The binder covered a patch of a nucleotidyltransferase-like protein from Sulfurirhabdus autotrophica where strands meet loops. The strands offered leucine and valine side chains beside a glutamine and a lysine, while the loops added a proline, a tyrosine, a glycine and a largely polar stretch beginning with a tryptophan.

Target sequence: MRERIAQLAARMIAQDGMQDYSLAKRKAARQLGVNEIHSLPGNREIEQAIRAYQDMYQKNDHLIQLQLLRKAAYSYMRLLEKFNPYLVGPVLNGSASWNSDVNIQLATENVKEVELFLLARKIPYQSAIKRIKVGIEQHEIPVYKLLEDGVVIELAVVSPSFMHAMPKASAGGEALERAKVCQVALLIEQVE

Starting nanobody (VHH): QVQLVESVGGLVQPGDSLRLSCAASGPTFRIKIYAWFRQVPGKEREFVSHINKDGETHYADSVEGRFTISRDSAKRTVYLQMNTLAPEDTAAYYCAAGYIDTSNYENVEWYASWGQGTLVTVSS

In silico complex, binder last:
């Protein structure tokens, strides 16, 4: 109950402009039906709740950053369309932060063709190997890392058969596990 | 966003030593490489030294044996120890950070964040 009072009081202060901590917590307690003076949060608890509310408020920039990452992903997926690109991971599912990578899977058997494509277009890349576990099996996936305006774009090259054989993410069958370029375009449009 | 701030440089005599530091702030866990570059007005920015997350270091031929790059992960700080300074070392020195451990560490394009630069003058 103290925590609920602190959260409501913090909203009154941070969002609604109330300046008096004592008034805010008494009003919050009244709205929640609490009459006990001993149940009221201290000023330190209110300050902590204000910081938590402001962290949510600053996370409005999270939606802006997610949109920028999705647009960067879309641009590269369009460029790489011949390699059957799929957006995966935090940028797709919306959990990305401003320090998240853009993860694109290229469904192709021809790893060397991907590298030649980047070279022909003079796109700087760093090659690497990503090791993933599927059950007890460890797989090595060729990866090309690009840097675009401070954003890391990771291109993982997987065979189409391996992509179909990968187990569903435990995060649920309702969410997209991977998205084609047209689905990414729809995600971008829904926010705009 | 990673921000980089270099220490104040200075005016020194030939043969002197000077230590530059570069403090990193923000999501520093993203940083895979640090580098120092330098620039004389009217010329292109020149690679000086590089250190990656594994502690591997590389130097331009012109400074190898005289300059040492190091890092202190706890302080989120990178250093450039410059010994046996000569007039040709006079330049603005820039700290840089990148998010990809690349073999092309001499190319400025691999660095996402840059300091504002600090002037080192070695009198002739």
């Amino acid at each position: 109950m103290r925590e609920r009072i602190a959260q409501l009081a913090a909203r009154m202060i941070a969002q609604d402009g109330m300046q008096d901590y004592s008034l805010a917590k008494r009003k919050a307690a009244r709205q929640l039906g609490v009459n006990e003076i001993h149940s009221l949060p201290g000023n330190r608890e209110i300050e902590q709740a204000i910081r938590a509310y402001q962290d949510m408020y600053q996370k409005n920039d999270h939606l802006i950053q997610l949109q920028l990452l999705r647009k960067a992903a879309y641009s590269y997926m369009r460029l790489l369309e011949k390699f059957n690109p799929y957006l995966v991971g935090p940028v797709l599912n919306g959990s990305a932060s401003w320090n998240s990578d853009v993860n694109i899977q290229l469904a192709t058997e021809n790893v060397k063709e991907v590298e030649l494509f980047l070279l022909a277009r003079k796109i700087p890349y760093q090659s690497a190997i990503k090791r993933i576990k599927v059950g007890i099996e460890q797989h090595e996936i060729p990866v090309y890392k690009l840097l675009e305006d401070g954003v890391v774009i990771e291109l993982a090259v997987v065979s189409p058969s391996f992509m179909h054989a990968m187990p569903k993410a435990s995060a649920g069958g309702e969410a997209l596990e991977r998205a084609k370029v047209c689905q990414v375009a729809l995600l971008i449009e829904q926010v705009e | 966003q990673v921000q980089l701030v270099e220490s104040v440089g200075g005016l020194v005599q030939p043969g002197d030593s000077l230590r530059l530091s570069c403090a990193a702030s923000g999501p520093t866990f993203r940083i895979k490489i640090y580098a120092w570059f330098r620039q004389v007005p009217g010329k292109e920015r020149e690679f000086v030294s590089h250190i990656n997350k594994d502690g591997e270091t590389h130097y331009a031929d012109s400074v190898e044996g005289r300059f040492t790059i190091s890092r202190d992960s706890a302080k989120r700080t990178v250093y450039l120890q410059m010994n046996t300074l000569a007039p040709e070392d006079t330049a603005a020195y820039y700290c840089a950070a990148g998010y990809i451990d690349t073999s092309n560490y001499e190319n400025v394009e691999w660095y996402a964040s840059w300091g504002q630069g600090t002037l080192v003058t070695v009198s002739s």

Residues are numbered sequentially along each chain, not by an antibody scheme. At the start, the binder's CDR3 lay against the strands and adjoining loops, and its CDR1 met target Asn99. All structures and changes in binding were computed, and none was checked by experiment.

## Variant 1: Ile100Pro

Ile100Pro was predicted to be strongly deleterious. In CDR3, the isoleucine had rested against target Gln126, Lys145, Leu146, Leu147 and Val152, but with proline the binder could not be placed reliably. Proline has less reach and restricts the backbone, either of which may have spoiled the fit. The starting design remained the baseline.

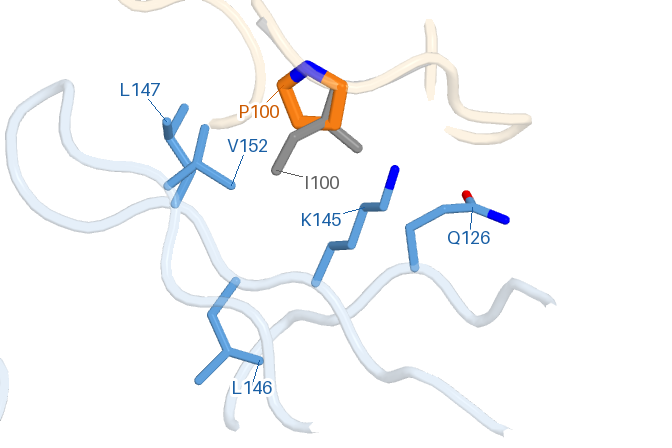
Ile100Pro beside target Gln126, Lys145, Leu146, Leu147 and Val152, with the old side chain in gray, the new one in orange and target residues in blue. Here and below, any dashes link polar atoms that lie close in one sampled model; the description keeps to bonds found in a majority of the models.

## Variant 2: Phe29Gly

Phe29Gly was predicted to be neutral and was not adopted. The CDR1 phenylalanine had leaned on target Asn99, whereas glycine made no lasting contact. Removing a whole ring at so little cost suggested that this contact contributed little.

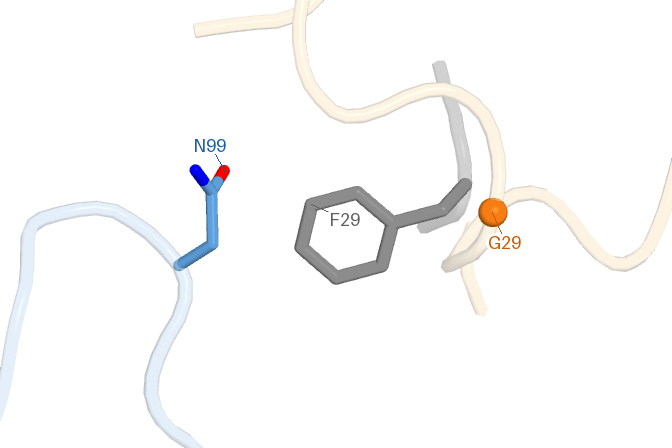
Phe29Gly with target Asn99.

## Variant 3: Pro27Ile/Tyr111Ala

Pro27Ile/Tyr111Ala was expected to be a much weaker binder, and the baseline stood. Pro27 in CDR1 had contacted target Asn99, and Tyr111 in CDR3 had only grazed target Leu147. No dependable binding geometry emerged for the variant. Either residue might have supported the shape of its loop, but their effects could not be separated.

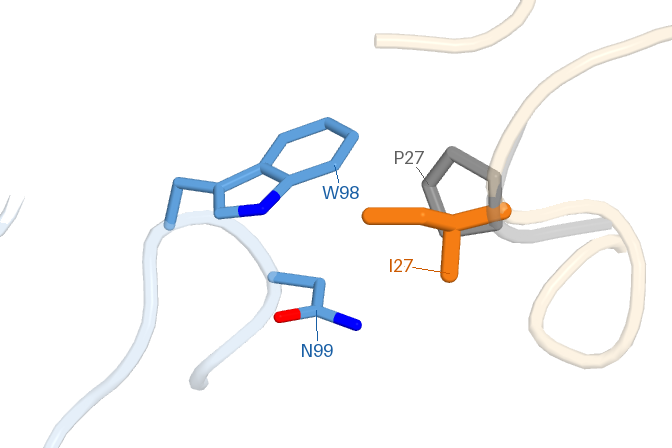
Pro27Ile near target Trp98 and Asn99.

## Variant 4: Phe29Asp/Glu109Lys

Phe29Asp/Glu109Lys was expected to hurt badly and was dropped. Binder Phe29 had touched target Asn99, and Glu109 in CDR3 had touched target Pro124, but the variant's placement was uncertain. Since glycine had been tolerated at position 29, loss of the ring alone was an unlikely cause. The new negative charge there, the charge reversal at 109, or both may have been responsible.

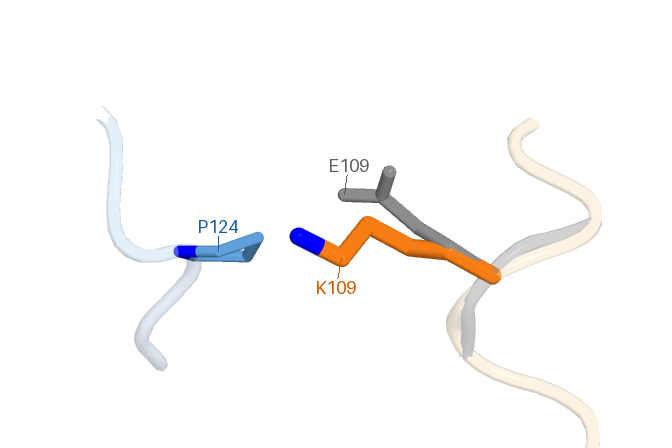
Glu109Lys next to target Pro124.

## Variant 5: Ile100Gln

With Ile100Gln, the nanobody was predicted to bind far more weakly, so isoleucine stayed. Its contacts across the target strands, including Leu147 and Val152, gave way to an unresolved interface. Glutamine is flexible but polar, so this result and the proline one together suggested a need for a well-fitting hydrophobic side chain.

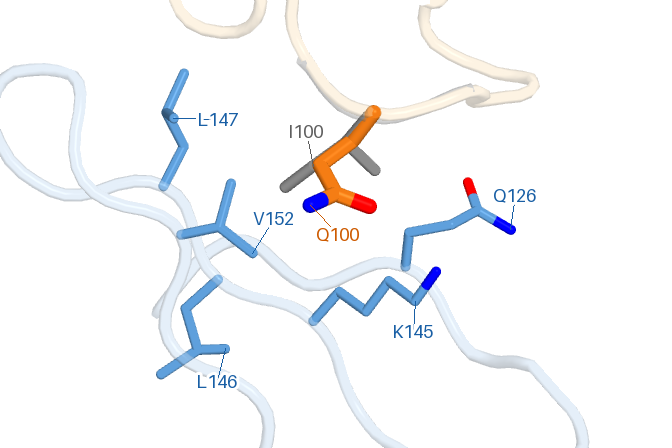
Ile100Gln among target Gln126, Lys145, Leu146, Leu147 and Val152.

## Variant 6: Thr102Val/Asn104Gln

The modelled interface improved with Thr102Val/Asn104Gln, and this CDR3 pair became the baseline. Threonine had hydrogen-bonded to target Gln126, and the similarly sized valine nestled against that residue instead. Binder position 104 had no consistent contact before or after, and binder Ile100 lost its contact with target Leu146. Valine may have been cheaper to bury than a hydroxyl group, although neither mutation was tested alone.

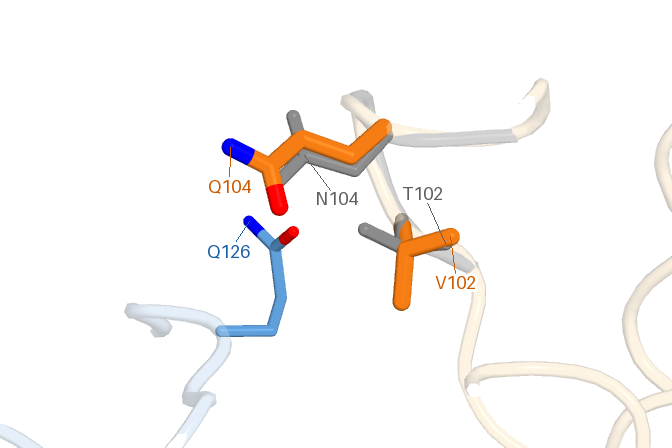
Thr102Val/Asn104Gln with target Gln126.

## Variant 7: Tyr99Asp/Ala112Met

Tyr99Asp/Ala112Met, both in CDR3, was predicted to be highly deleterious and was set aside. The tyrosine had lain against target Val152, and the alanine had brushed target Leu147 and Gly150. The variant had no trustworthy bound arrangement. A carboxylate beside this nonpolar surface could have been costly, as could a long methionine in limited space.

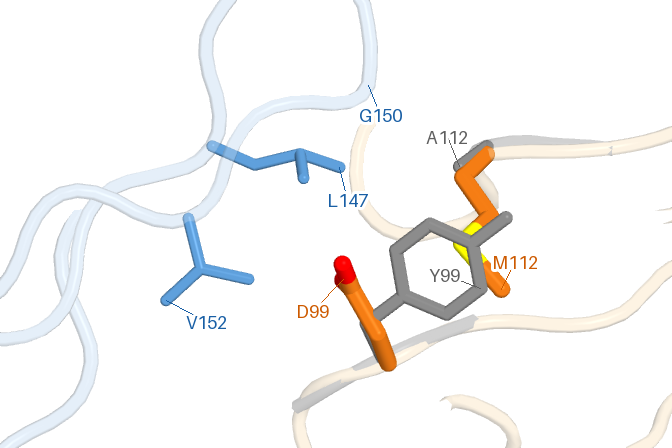
Tyr99Asp/Ala112Met facing target Leu147, Gly150 and Val152.

## Variant 8: Gly26Ala/Arg30Thr

The CDR1 variant Gly26Ala/Arg30Thr was predicted to bind much more weakly, leaving the baseline unchanged. Binder Gly26 had made no stable contact, while Arg30 had lain along target Asn99 and hydrogen-bonded to its backbone. The new contacts could not be established. Threonine was perhaps too short to reach that backbone, though replacing glycine might also have strained the loop.

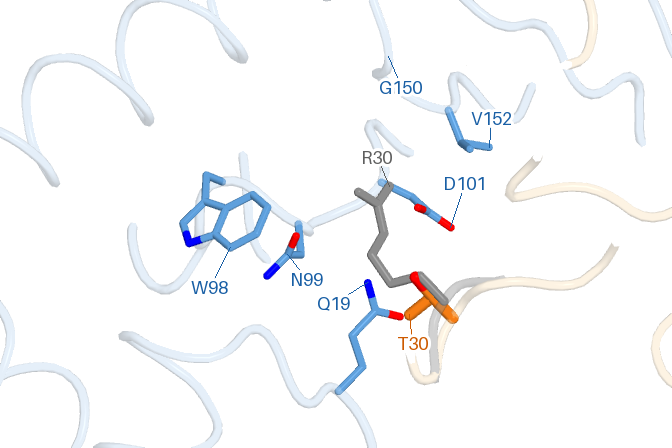
Arg30Thr with target residues including Trp98, Asn99 and Asp101.

## Variant 9: Tyr99Val/Asp101Thr

Tyr99Val/Asp101Thr was expected to hurt severely and was not carried forward. Binder Tyr99 had contacted target Val152, and binder Asp101 had only skimmed target Gln126. No convincing complex was obtained afterwards. Valine may have covered too little of the surface, or the aspartate may have helped organize CDR3.

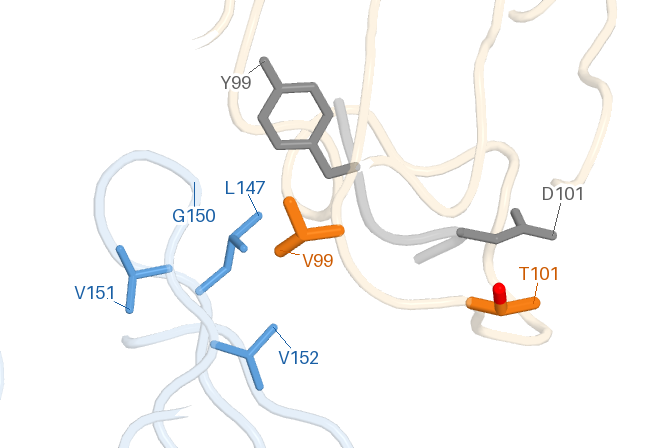
Tyr99Val/Asp101Thr with target Leu147, Gly150, Val151 and Val152.

## Variant 10: Tyr99Phe

Tyr99Phe left predicted binding about the same, and the baseline kept its tyrosine. The ring's contact shifted from target Val152 to target Gly150. The hydroxyl therefore seemed dispensable when the aromatic ring remained.

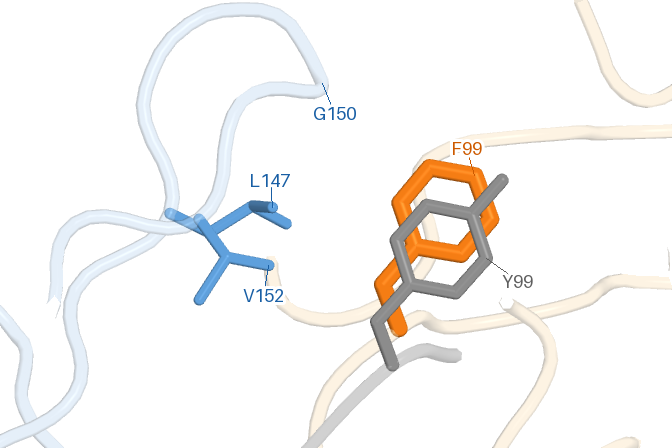
Tyr99Phe beside target Leu147, Gly150 and Val152.

## Variant 11: Ser103Asp/Glu109Gln

Ser103Asp/Glu109Gln was expected to be a stronger binder, and both CDR3 mutations joined the baseline. Aspartate kept the backbone hydrogen bond that serine had made with target Gln126 and added further hydrogen bonding to it, as suits a carboxylate near an amide. Binder Glu109 had been in only marginal contact with target Pro124 and Leu147, whereas glutamine settled against Pro124. The added bonding, the removal of charge beside nonpolar residues, or both could explain the gain.

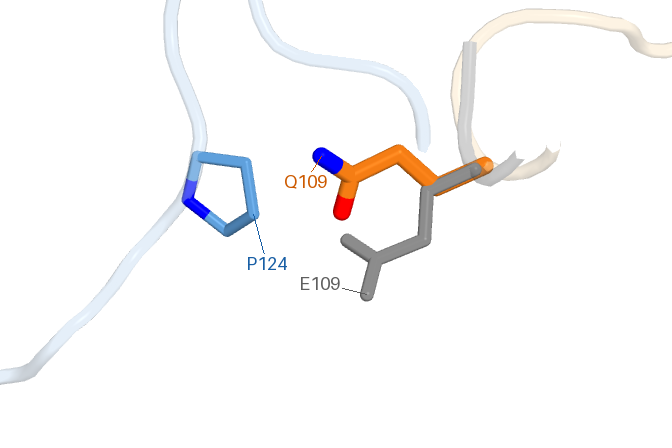
Glu109Gln alongside target Pro124.

## Variant 12: Tyr99Ile/Tyr111Phe

The modelled interface deteriorated sharply with Tyr99Ile/Tyr111Phe, which was discarded. Isoleucine contacted target Leu147 and Val152 where tyrosine had met Gly150 and Val152, and binder position 111 lost its faint touch on target Leu147. Elsewhere, binder Phe29, Arg30 and Asp103 gained packing against target Asp16, Trp98 and Gln126, respectively, while binder Pro27 left target Asn99. These contacts did not readily explain so large a loss.

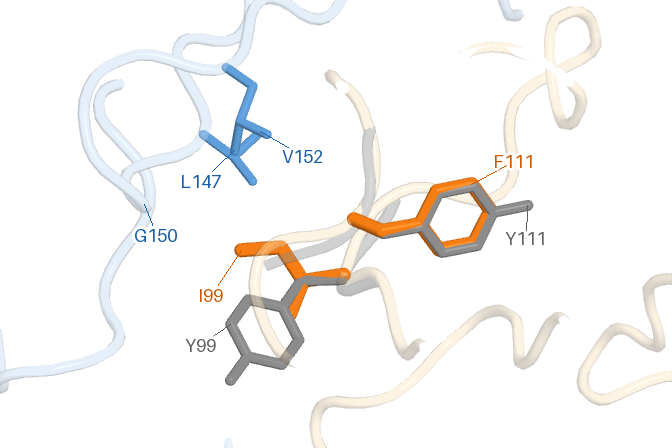
Tyr99Ile/Tyr111Phe near target Leu147, Gly150 and Val152.

## Variant 13: Ile100Leu/Trp110Asn

Ile100Leu/Trp110Asn was expected to be a far weaker binder, so neither mutation was kept. Binder Ile100 had contacted target Gln126, Lys145 and Val152, and Trp110 in CDR3 had spanned target Pro124, Tyr125 and Leu147. The variant could not be positioned with any certainty. A small polar asparagine probably could not replace the broad indole, but leucine's different branching may also have mattered.

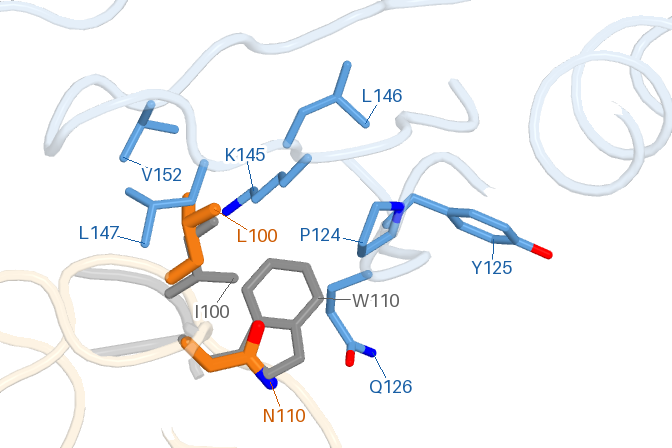
Ile100Leu/Trp110Asn with target Pro124, Tyr125, Gln126, Lys145, Leu146, Leu147 and Val152.

## Variant 14: Ala112Val

Ala112Val was predicted to be beneficial and entered the baseline. Alanine had scarcely reached target Gly150, whereas valine sat against target Leu147. The extra methyl groups plausibly filled a small gap beside the leucine with hydrophobic contact.

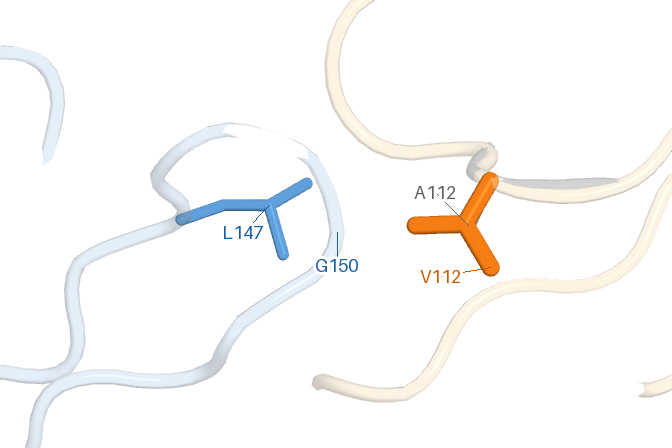
Ala112Val beside target Leu147 and Gly150.

## Variant 15: Val112Phe

Val112Phe was expected to hurt greatly, and valine was retained. Valine had fitted against target Leu147, but phenylalanine yielded no reliable binding mode. Taken with alanine and valine, this suggested a space that suited a modest nonpolar side chain and was too tight for a ring.

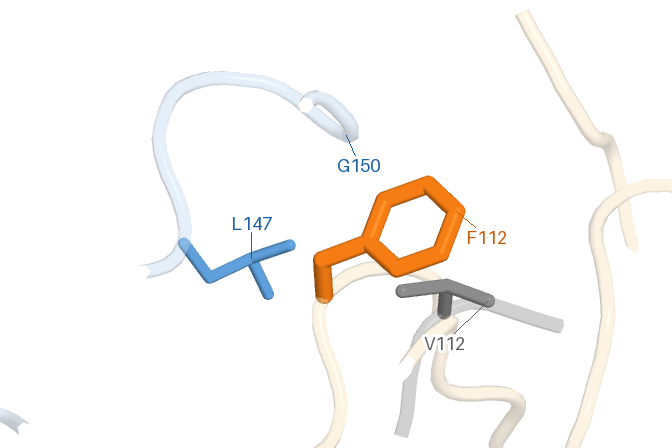
Val112Phe near target Leu147 and Gly150.

## Variant 16: Arg30Lys

Arg30Lys was expected neither to help nor to hurt, and arginine stayed. Lysine preserved the contact with target Asn99 and the hydrogen bond to its backbone, but lost the salt bridge that arginine made with target Asp101 in this baseline. That bridge apparently added little.

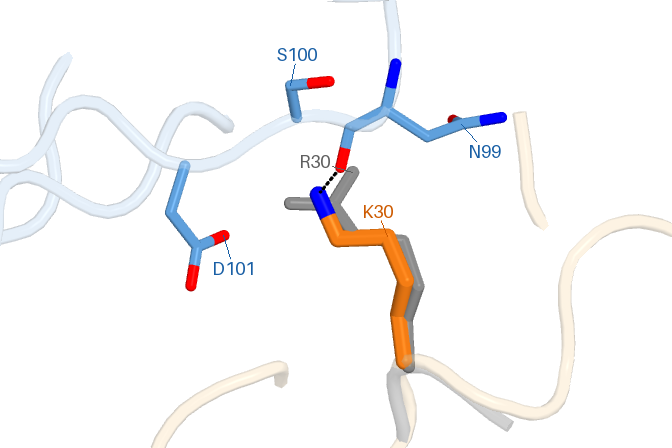
Arg30Lys with target Asn99, Ser100 and Asp101.

## The resulting design

The best design carried Thr102Val/Ser103Asp/Asn104Gln/Glu109Gln/Ala112Val, all in CDR3. It was predicted to bind far more tightly than the starting nanobody, and its interface was modelled with confidence.

Final sequence: QVQLVESVGGLVQPGDSLRLSCAASGPTFRIKIYAWFRQVPGKEREFVSHINKDGETHYADSVEGRFTISRDSAKRTVYLQMNTLAPEDTAAYYCAAGYIDVDQYENVQWYVSWGQGTLVTVSS

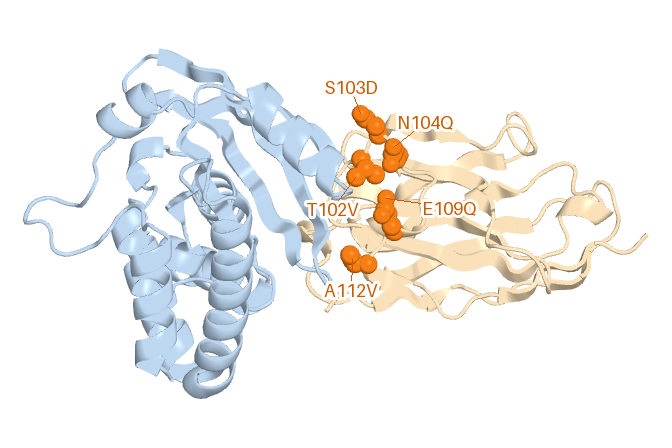
The whole final complex, with the target in pale blue, the binder in pale orange and side chains that differ from the start as orange spheres.

## What the target wanted

The predictions favored a hydrophobic CDR3 face: isoleucine at binder position 100 against target Gln126, Lys145 and Val152, and a compact valine at 112 against target Leu147. They also favored tyrosine or phenylalanine at binder position 99, and tryptophan at 110 over target Pro124, Tyr125 and Leu147, although these rings were only removed alongside other mutations.

Around that face, the favored design placed Val102 and a hydrogen-bonding Asp103 at target Gln126, and a neutral Gln109 at target Pro124, each supported only by paired mutations. In CDR1, a long hydrogen-bond donor at position 30, arginine or lysine, suited the backbone of target Asn99, while the ring at 29 was dispensable.

The predictions argued most directly against proline or glutamine at binder position 100 and phenylalanine at 112. Paired mutations also counselled caution with nonaromatic residues at 99 or 110, a short side chain at 30, aspartate at 29 together with lysine at 109, and replacing Pro27 or Tyr111.